# Reading a minibinder's interface with a DprA winged helix domain

The target was a DprA winged helix domain-containing protein from Burkholderiales, possibly just one domain of the full protein.

Target sequence: MDAQSPSREVAAAAEVIRQHLLQHPQASDTAEGIQRWWVLPQLGEVSLQVVEAALALLETEGVIQRLQQAWAPTAYLAARPQGEGRRPTDH

The binder was an 85-residue miniprotein.

Starting sequence: SEYERANLVLENGMVIFRKVDGKLETILKTPNGEYPLEIDGDNLIVKADLSKLSEEDKEIVKGLQKYFKEHKEYILEIVKKIKNA

In silico complex, binder last:
Amino acid sequence: MDAQSPSREVAAAAEVIRQHLLQHPQASDTAEGIQRWWVLPQLGEVSLQVVEAALALLETEGVIQRLQQAWAPTAYLAARPQGEGRRPTDH
Amino acid sequence: SEYERANLVLENGMVIFRKVDGKLETILKTPNGEYPLEIDGDNLIVKADLSKLSEEDKEIVKGLQKYFKEHKEYILEIVKKIKNA
């Protein structure tokens, strides 16, 4: 993976989100909630676009899953713990 | 910093925690409706006539109450953060 992708800011947000889920495997929220309650306390203000990029990265790594339902805002939570490597070998 | 809402995903519902006019509002949202909640110490109270809920929503409420018992400390942490925001 080259040094420009992801940005330092995206990588930092992804690490904060990853650590939050390690401490609270039951946690979930929308991207805005994650920005406000998980990322802001650790990194200060980070744009929603950065948070969404961090979430997309974590999704591709199998760390989180995206839940889209017609009746609710899109939310994010830890990837499924059974049947797959939920803490995959990438770390 | 102005966003004073947190959301918690359940299997078929979402709990919304938000501050409205300086007061905590907690709501269970399902495909079928929205039901106010009250957190009273160690108890989670669904402020709806449970006998009038659909069978689907009754099961969601049971799941929420079980989830609250299992993860009370995390939920109360969310509440504290929003109250103090």

The site included the target's loop from His24 to Thr30, a helical patch bearing Arg36 and Trp37, and the stretch from Leu67 to Ala75. The binder's first strand formed backbone hydrogen bonds to the target's Ser28, Asp29 and Trp37. Its helix lay against the target's His24, Gln26 and Trp37, while its Met14, Lys29 and Pro31 met the target's Trp71 to Pro73.

All structures and binding effects here were model predictions, not experimental findings. Each variant was built on the baseline, the best design up to that point, and compared with it. Mutated residues always belong to the binder.

## The amino terminus and a nearby loop

The first variant changed Glu2 to Lys, at a loop position with no steady target contact. The binder was predicted to hold on more tightly, and this became the baseline. Lys2 made no steady contact either, so the contacts did not explain the gain.

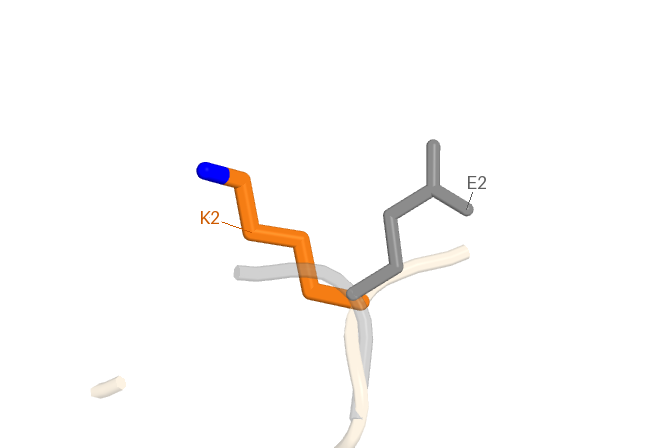
Glu2 to Lys, with the old side chain gray and the new one orange; target residues, blue in these close-ups, are too distant to appear here. The close-ups each come from a single predicted structure, whose polar contacts are dashed; a bond that most other predictions lack is treated as absent in the text.

Glu11 to Ile altered another loop residue without a steady partner. Binding was expected to weaken, and the mutation was dropped. Ile11 found no partner, but the binder's Tyr3 lost its packing on the target's Glu32, Gly33 and Arg36, while its Glu4 settled against the target's Trp37. The effect was probably indirect.

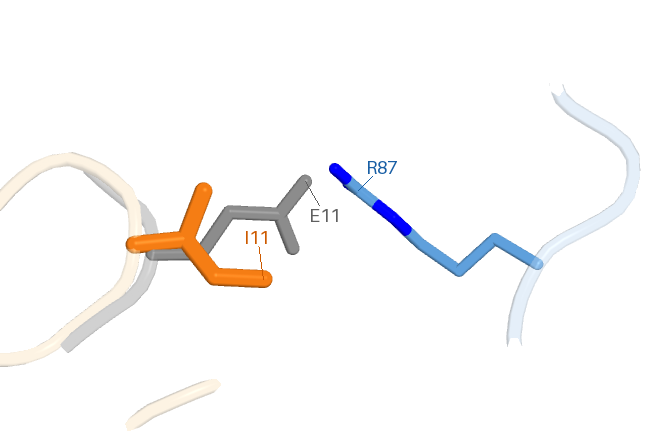
Glu11 to Ile, shown with the target's Arg87.

## The helix and the first strand

His71 to Asp replaced a helix residue that packed on the target's Gln26. The predicted interface was far worse, so the baseline stayed. Asp71 hydrogen-bonded to the target's His24 instead, the pose shifted, and the binder's Tyr3 moved onto the target's Trp37. A short, charged side chain may have been a poor substitute for a ring against Gln26, even with a new hydrogen bond.

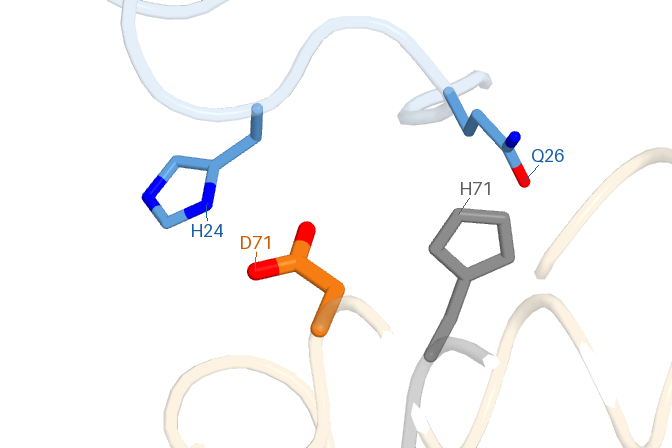
His71 to Asp, with the target's His24 and Gln26.

The next variant combined Tyr3 to Arg, Glu4 to Asp, Arg5 to Phe and Gly13 to Lys. In the baseline, Tyr3 touched the target's Thr30, Glu32, Gly33 and Arg36, and Glu4 formed a salt bridge with that arginine. Arg5 made a backbone hydrogen bond to the target's Trp37, and Gly13 grazed its Trp71. Predicted association deteriorated sharply, and the variant was discarded. No reliable pose emerged. Placing a positive charge near Arg36 while shortening its acidic partner could have contributed.

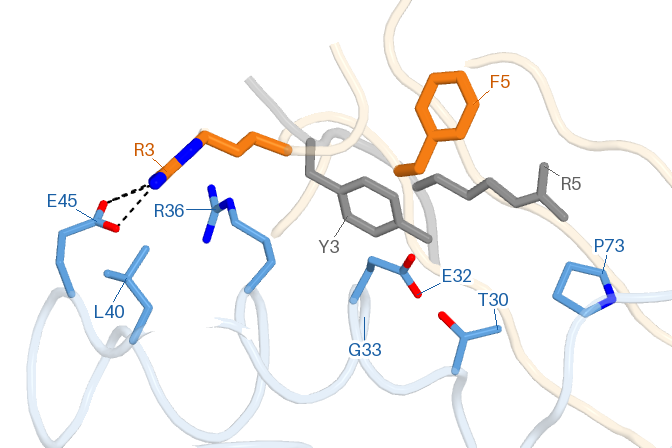
Tyr3 to Arg and Arg5 to Phe, with target residues including Thr30, Glu32 and Arg36.

Arg5 to Met, Asn7 to Asp, Tyr67 to Asp and Lys81 to Gly came together. Arg5 and Lys81 contacted the target's Trp37, Asn7 hydrogen-bonded to its Asp29 and Thr30, and Tyr67 bonded to the backbone of its Gln26. So mutated, the binder was predicted to bind far less strongly and was set aside. Its placement was uncertain. Asp7 would lack asparagine's side-chain hydrogen-bond donor and face another negative charge, while glycine tends to destabilize helices.

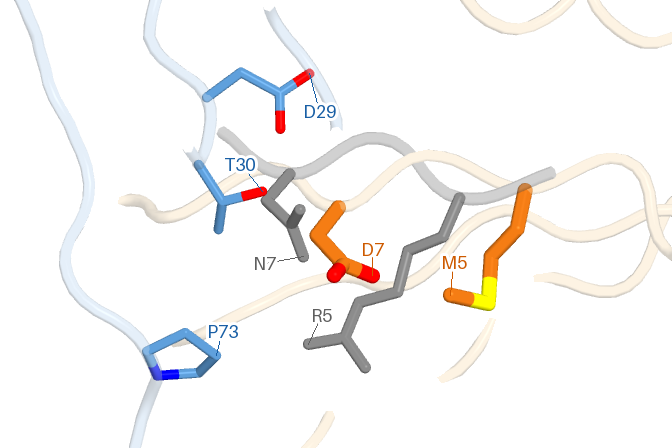
Asn7 to Asp and Arg5 to Met, with the target's Asp29, Thr30 and Pro73.

Another variant carried Tyr3 to Val, Ala6 to Ser, Gly13 to Ser and Ala85 to Val. Tyr3 lay on the target's Arg36 patch, Ala6 brushed its Asp29 and Trp37, Gly13 skimmed its Trp71, and Ala85 packed on its Trp37. Computed affinity was about the same, and the baseline was retained. Val3 had no steady contact, but Ser6 hydrogen-bonded to Asp29, and both Ser6 and Val85 packed on Trp37. Either Tyr3 was dispensable or the other changes offset its loss.

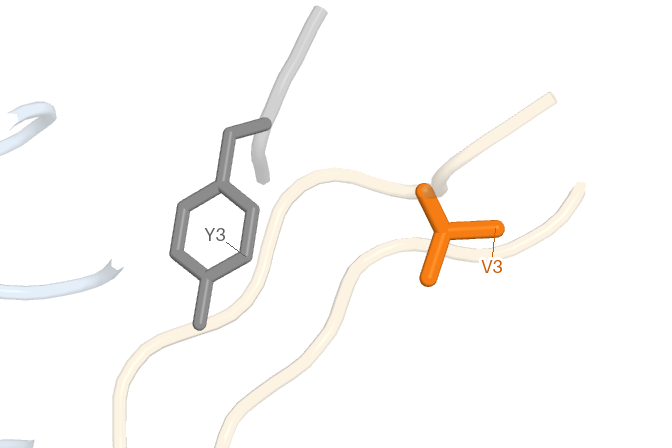
Tyr3 to Val, with the old binder laid onto the new pose and no target residue close enough to draw.

## Side chains across the binding face

Ala6 to Gln, Pro31 to Asn, Tyr74 to Trp and Ile82 to Leu were tested together. Ala6 and Ile82 sat by the target's Trp37, and Pro31 lay on its Trp71. Tyr74 hydrogen-bonded to the target's His20 and packed on its His24, Gln26 and Ala27. The predicted hold was far looser, and nothing was kept. No dependable pose was found. Tryptophan, bulkier and lacking tyrosine's hydroxyl, may have fitted poorly, though any of these mutations could have been responsible.

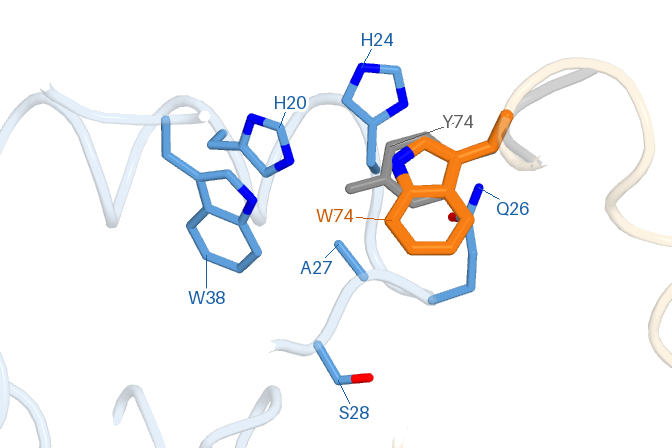
Tyr74 to Trp, laid onto the earlier pose, with target residues including His20, His24, Gln26 and Ala27.

Val9 to Leu, Met14 to Phe, Pro31 to Leu and Glu77 to Thr followed. Val9 packed on the target's Ser28 and Leu67, Met14 on its Ala72 and Pro73, and Pro31 on its Trp71, while Glu77 only grazed its His24. Binding was expected to weaken greatly, so the baseline stood. The complex could not be modelled with confidence. Enlarging several packed side chains at once may have crowded the interface.

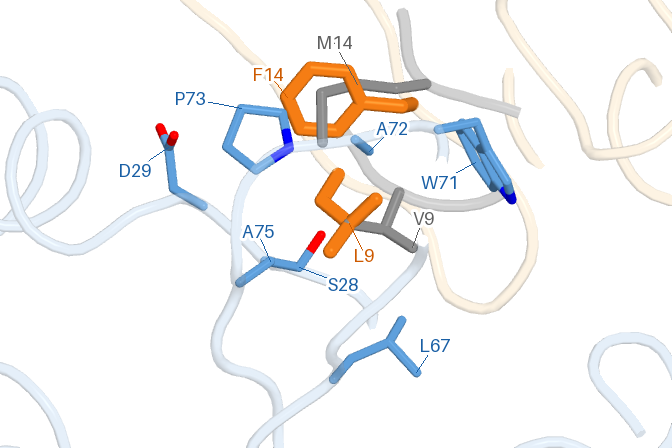
Val9 to Leu and Met14 to Phe, with target residues including Ser28, Leu67, Ala72 and Pro73.

The next set was Ala6 to Val, Glu11 to Lys, His71 to Asn and Tyr74 to Gln. Ala6 lightly touched the target's Asp29 and Trp37, Glu11 had no steady partner, and His71 and Tyr74 covered the target's Gln26 loop. The predicted interface was much poorer, and the set was dropped. No convincing pose remained, plausibly because both rings over that loop were gone.

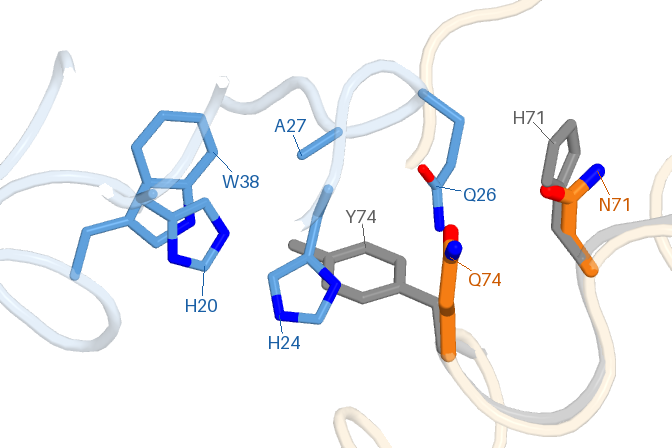
Tyr74 to Gln and His71 to Asn, laid onto the earlier pose, with target residues including His20, His24 and Gln26.

Tyr3 to His, Glu4 to Leu, Arg5 to Tyr and Glu11 to Asp changed the residues meeting the target's Arg36 and Trp37, along with the uncontacted loop position. Modelled association fell steeply, and the baseline remained. His3 made no steady contact, Leu4 only brushed Arg36, and Asp11 grazed the target's Gln69. Tyr5 kept the backbone bond to Trp37. The lost salt bridge was a plausible cause, but it was not tested alone.

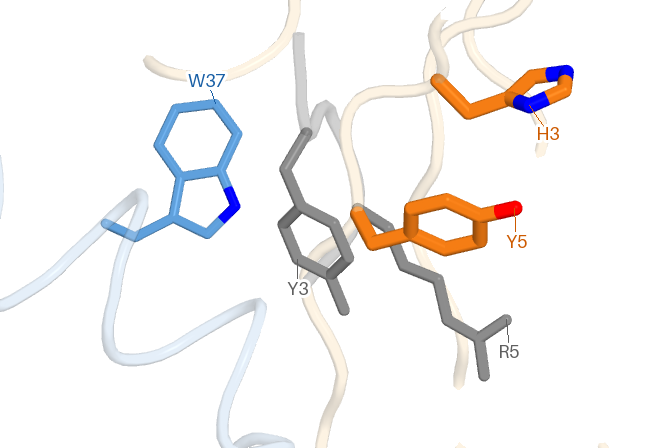
Tyr3 to His and Arg5 to Tyr, with the old binder laid onto the new pose beside the target's Trp37.

Glu4 to Ile's neighbourhood aside, the strand also carried Val9, which had a backbone bond to the target's Ser28; the next variant made Glu4 to His, Ala6 to Gln, Val9 to Ile and Gly13 to Pro. Glu4 had paired with the target's Arg36, Ala6 lay near its Asp29 and Trp37, and Gly13 near its Trp71. The binder was predicted to bind much less strongly and was not pursued. It had no trustworthy pose. Besides the loss of the acid, proline could have distorted the second strand.

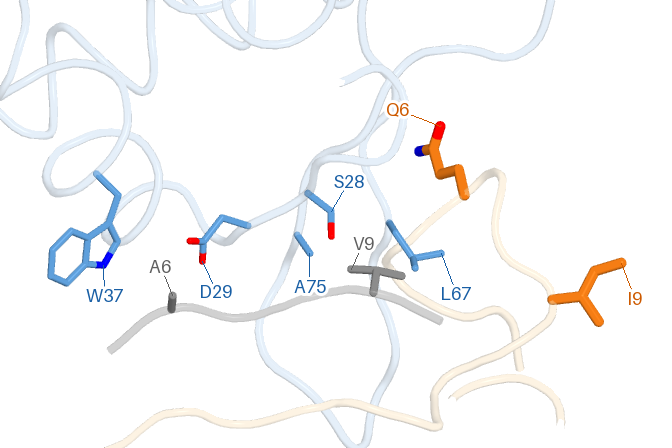
Val9 to Ile and Ala6 to Gln, laid onto the earlier pose, with the target's Ser28, Asp29, Trp37, Leu67 and Ala75.

## Around the target's two tryptophans, Trp71 and Trp37

Gly13 to Met added a side chain where the second strand skimmed the target's Trp71. Computed affinity was higher, and this became the baseline. Met13 itself still hardly touched Trp71. However, the binder's Leu10 and Asn12 gained backbone hydrogen bonds to the target's Gln69, and its Val9 traded packing on the target's Ser28 for Ala75. The benefit may have come from repositioning the turn.

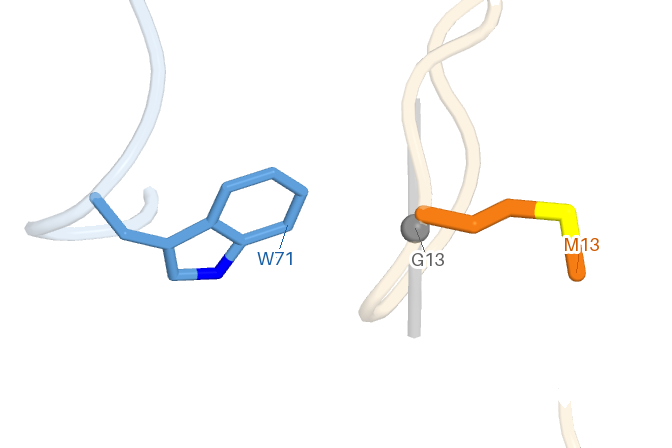
Gly13 to Met, beside the target's Trp71.

Met14 to Glu changed the neighbouring residue, which now packed on the target's Trp71 and Pro73. The binder was predicted to hold on far more loosely, so methionine stayed. Glu14 touched the same residues, suggesting that the cost lay in pressing a charge against nonpolar rings, away from water.

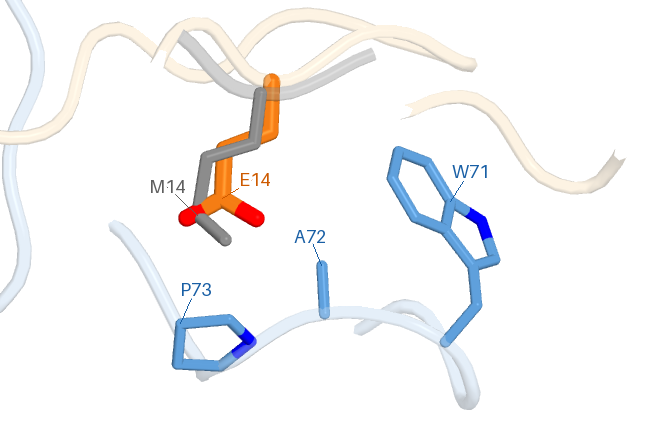
Met14 to Glu, with the target's Trp71, Ala72 and Pro73.

Glu4 to Ile, Tyr67 to Arg, Glu77 to Gln and Ile82 to Met came next. In that order, the old residues contacted the target's Arg36, the backbone of its Gln26, its His24 (faintly) and its Trp37. Binding was expected to weaken markedly, and none was kept. Ile4 and Met82 packed on Trp37, Gln77 hydrogen-bonded to His24, and Arg67 had no steady partner. These contacts apparently did not make up for losing the salt bridge and the ring beside Gln26.

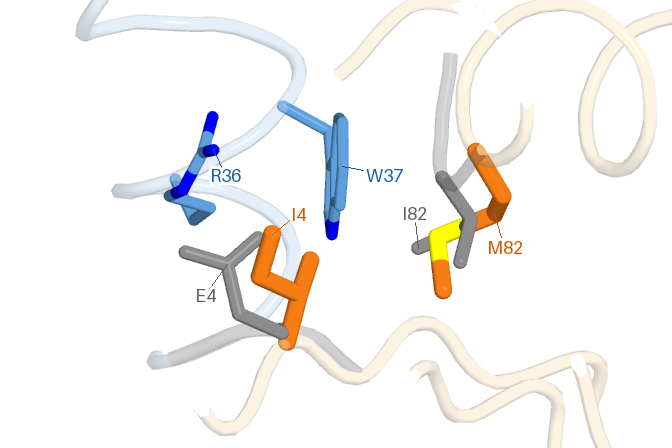
Glu4 to Ile and Ile82 to Met, with the target's Arg36 and Trp37.

Ser1 to His, Met14 to Tyr, Pro31 to Trp and Tyr74 to Leu were then combined. Ser1 had no steady contact, Met14 and Pro31 lay on the target's Trp71, and Tyr74 covered its His24, Gln26 and Ala27. The predicted interface was far worse, leaving the baseline in place. No pose was credible. Large rings may have crowded Trp71, or Leu74 may have covered the loop poorly.

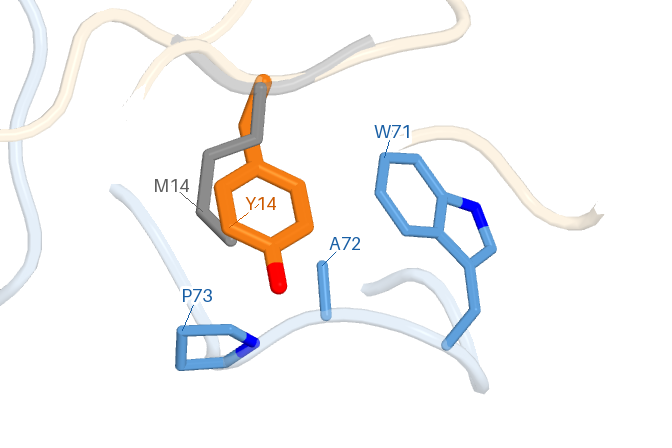
Met14 to Tyr, laid onto the earlier pose, with the target's Trp71, Ala72 and Pro73.

Glu11 to Ile was tried again, with Glu11 now brushing the target's Leu67 and Gln69. Predicted association held about steady, and the mutation was not adopted. Ile11 made the same faint contacts. The contrast with its earlier result suggested that the effect depended on the surrounding sequence.

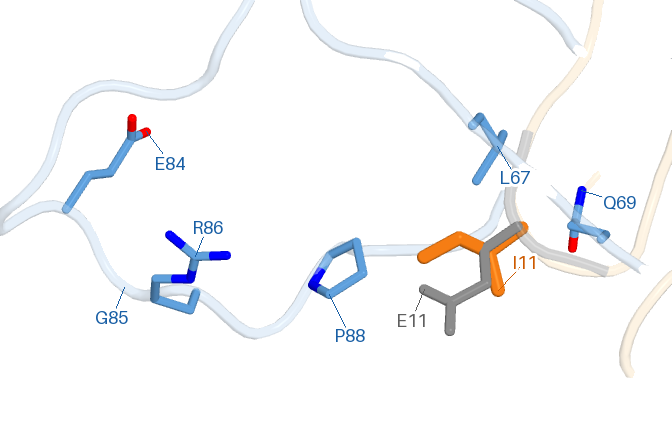
Glu11 to Ile, with target residues including Leu67 and Gln69.

Pro31 to Tyr replaced the loop residue resting on the target's Trp71. The binder was predicted to bind far less strongly, and proline was retained. Tyr31 still packed on Trp71, so contacts alone did not explain the drop. Proline's compact ring and restricted backbone may have shaped the loop to fit.

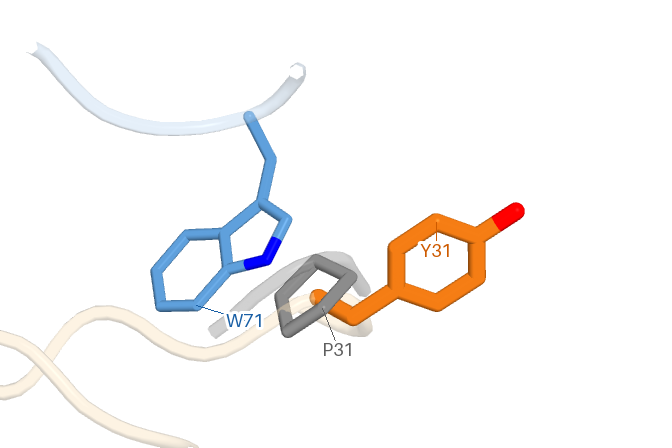
Pro31 to Tyr, beside the target's Trp71.

## The helix, the strands and their target partners

Arg5 to Gln, Met13 to Gly, Tyr67 to Phe and Ile82 to Val were made together. Arg5 and Ile82 contacted the target's Trp37, Met13 grazed its Trp71, and Tyr67 bonded to the backbone of its Gln26. Computed affinity was higher, and the variant became the baseline. Gln5 kept the backbone bond, Val82 still packed on Trp37, and Phe67 packed on Gln26. The bonds to the target's Gln69 disappeared, but the binder's Asn7 hydrogen-bonded to the target's Thr30 and its Val9 returned to Ser28. The first strand may have seated better, though no single mutation could be credited.

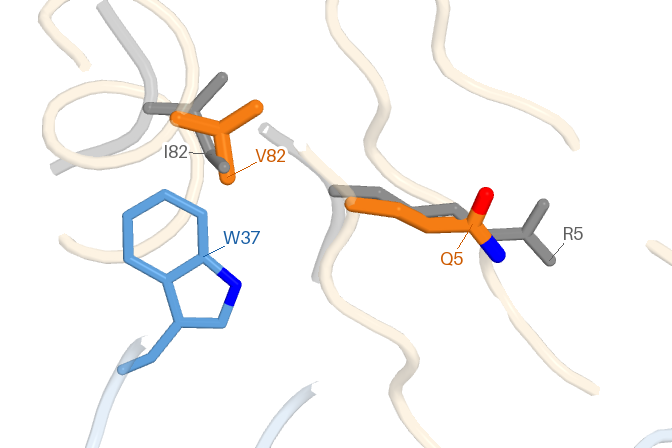
Arg5 to Gln and Ile82 to Val, with the target's Trp37.

Thr30 to Val changed a third-strand binder residue that only skimmed the target's Trp71. The predicted hold was about as tight, and the baseline stayed. Val30 made the same slight contact, suggesting that the hydroxyl mattered little.

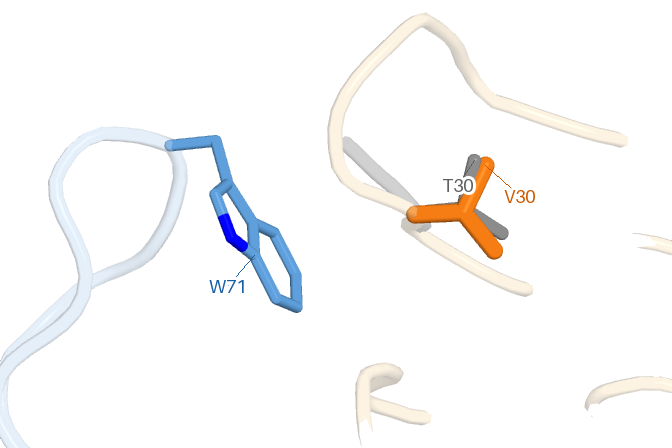
Thr30 to Val, beside the target's Trp71.

## What the target wants from a binder

The best design differed from the start by Glu2 to Lys, Arg5 to Gln, Tyr67 to Phe and Ile82 to Val. It was predicted to bind far better, with a confidently modelled interface.

Final sequence: SKYEQANLVLENGMVIFRKVDGKLETILKTPNGEYPLEIDGDNLIVKADLSKLSEEDKEIVKGLQKFFKEHKEYILEIVKKVKNA

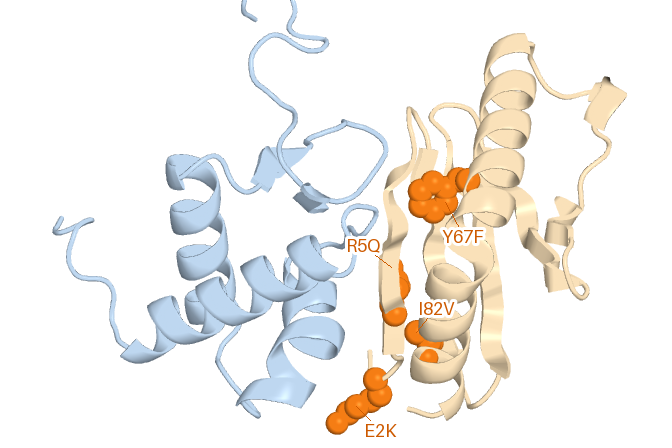
The final complex, with the target pale blue, the binder pale orange and side chains that differ from the start as orange spheres.

The predictions favored a first strand whose positions 5, 7 and 9 made backbone bonds to the target's Trp37, Asp29 and Ser28. The best design paired Glu4 with the target's Arg36, kept Asn7 for hydrogen bonding to its Asp29 and Thr30, and used compact Ala6 and Val9. Every variant replacing Glu4, Asn7 or Val9 fared poorly, although each carried other mutations too.

On the binder's helix, the predictions favored rings over the target's Gln26 loop: Phe or Tyr at 67, His at 71 and Tyr at 74. The binder's Lys81, Val82 and Ala85 supplied aliphatic packing on the target's Trp37. Against the target's Trp71 to Pro73, the favored arrangement was nonpolar Met14 and compact Pro31, with Lys29 bonding to the Trp71 backbone.

The clearest things to avoid, each predicted to be very costly on its own, were Glu at binder position 14, Asp at 71 and Tyr at 31.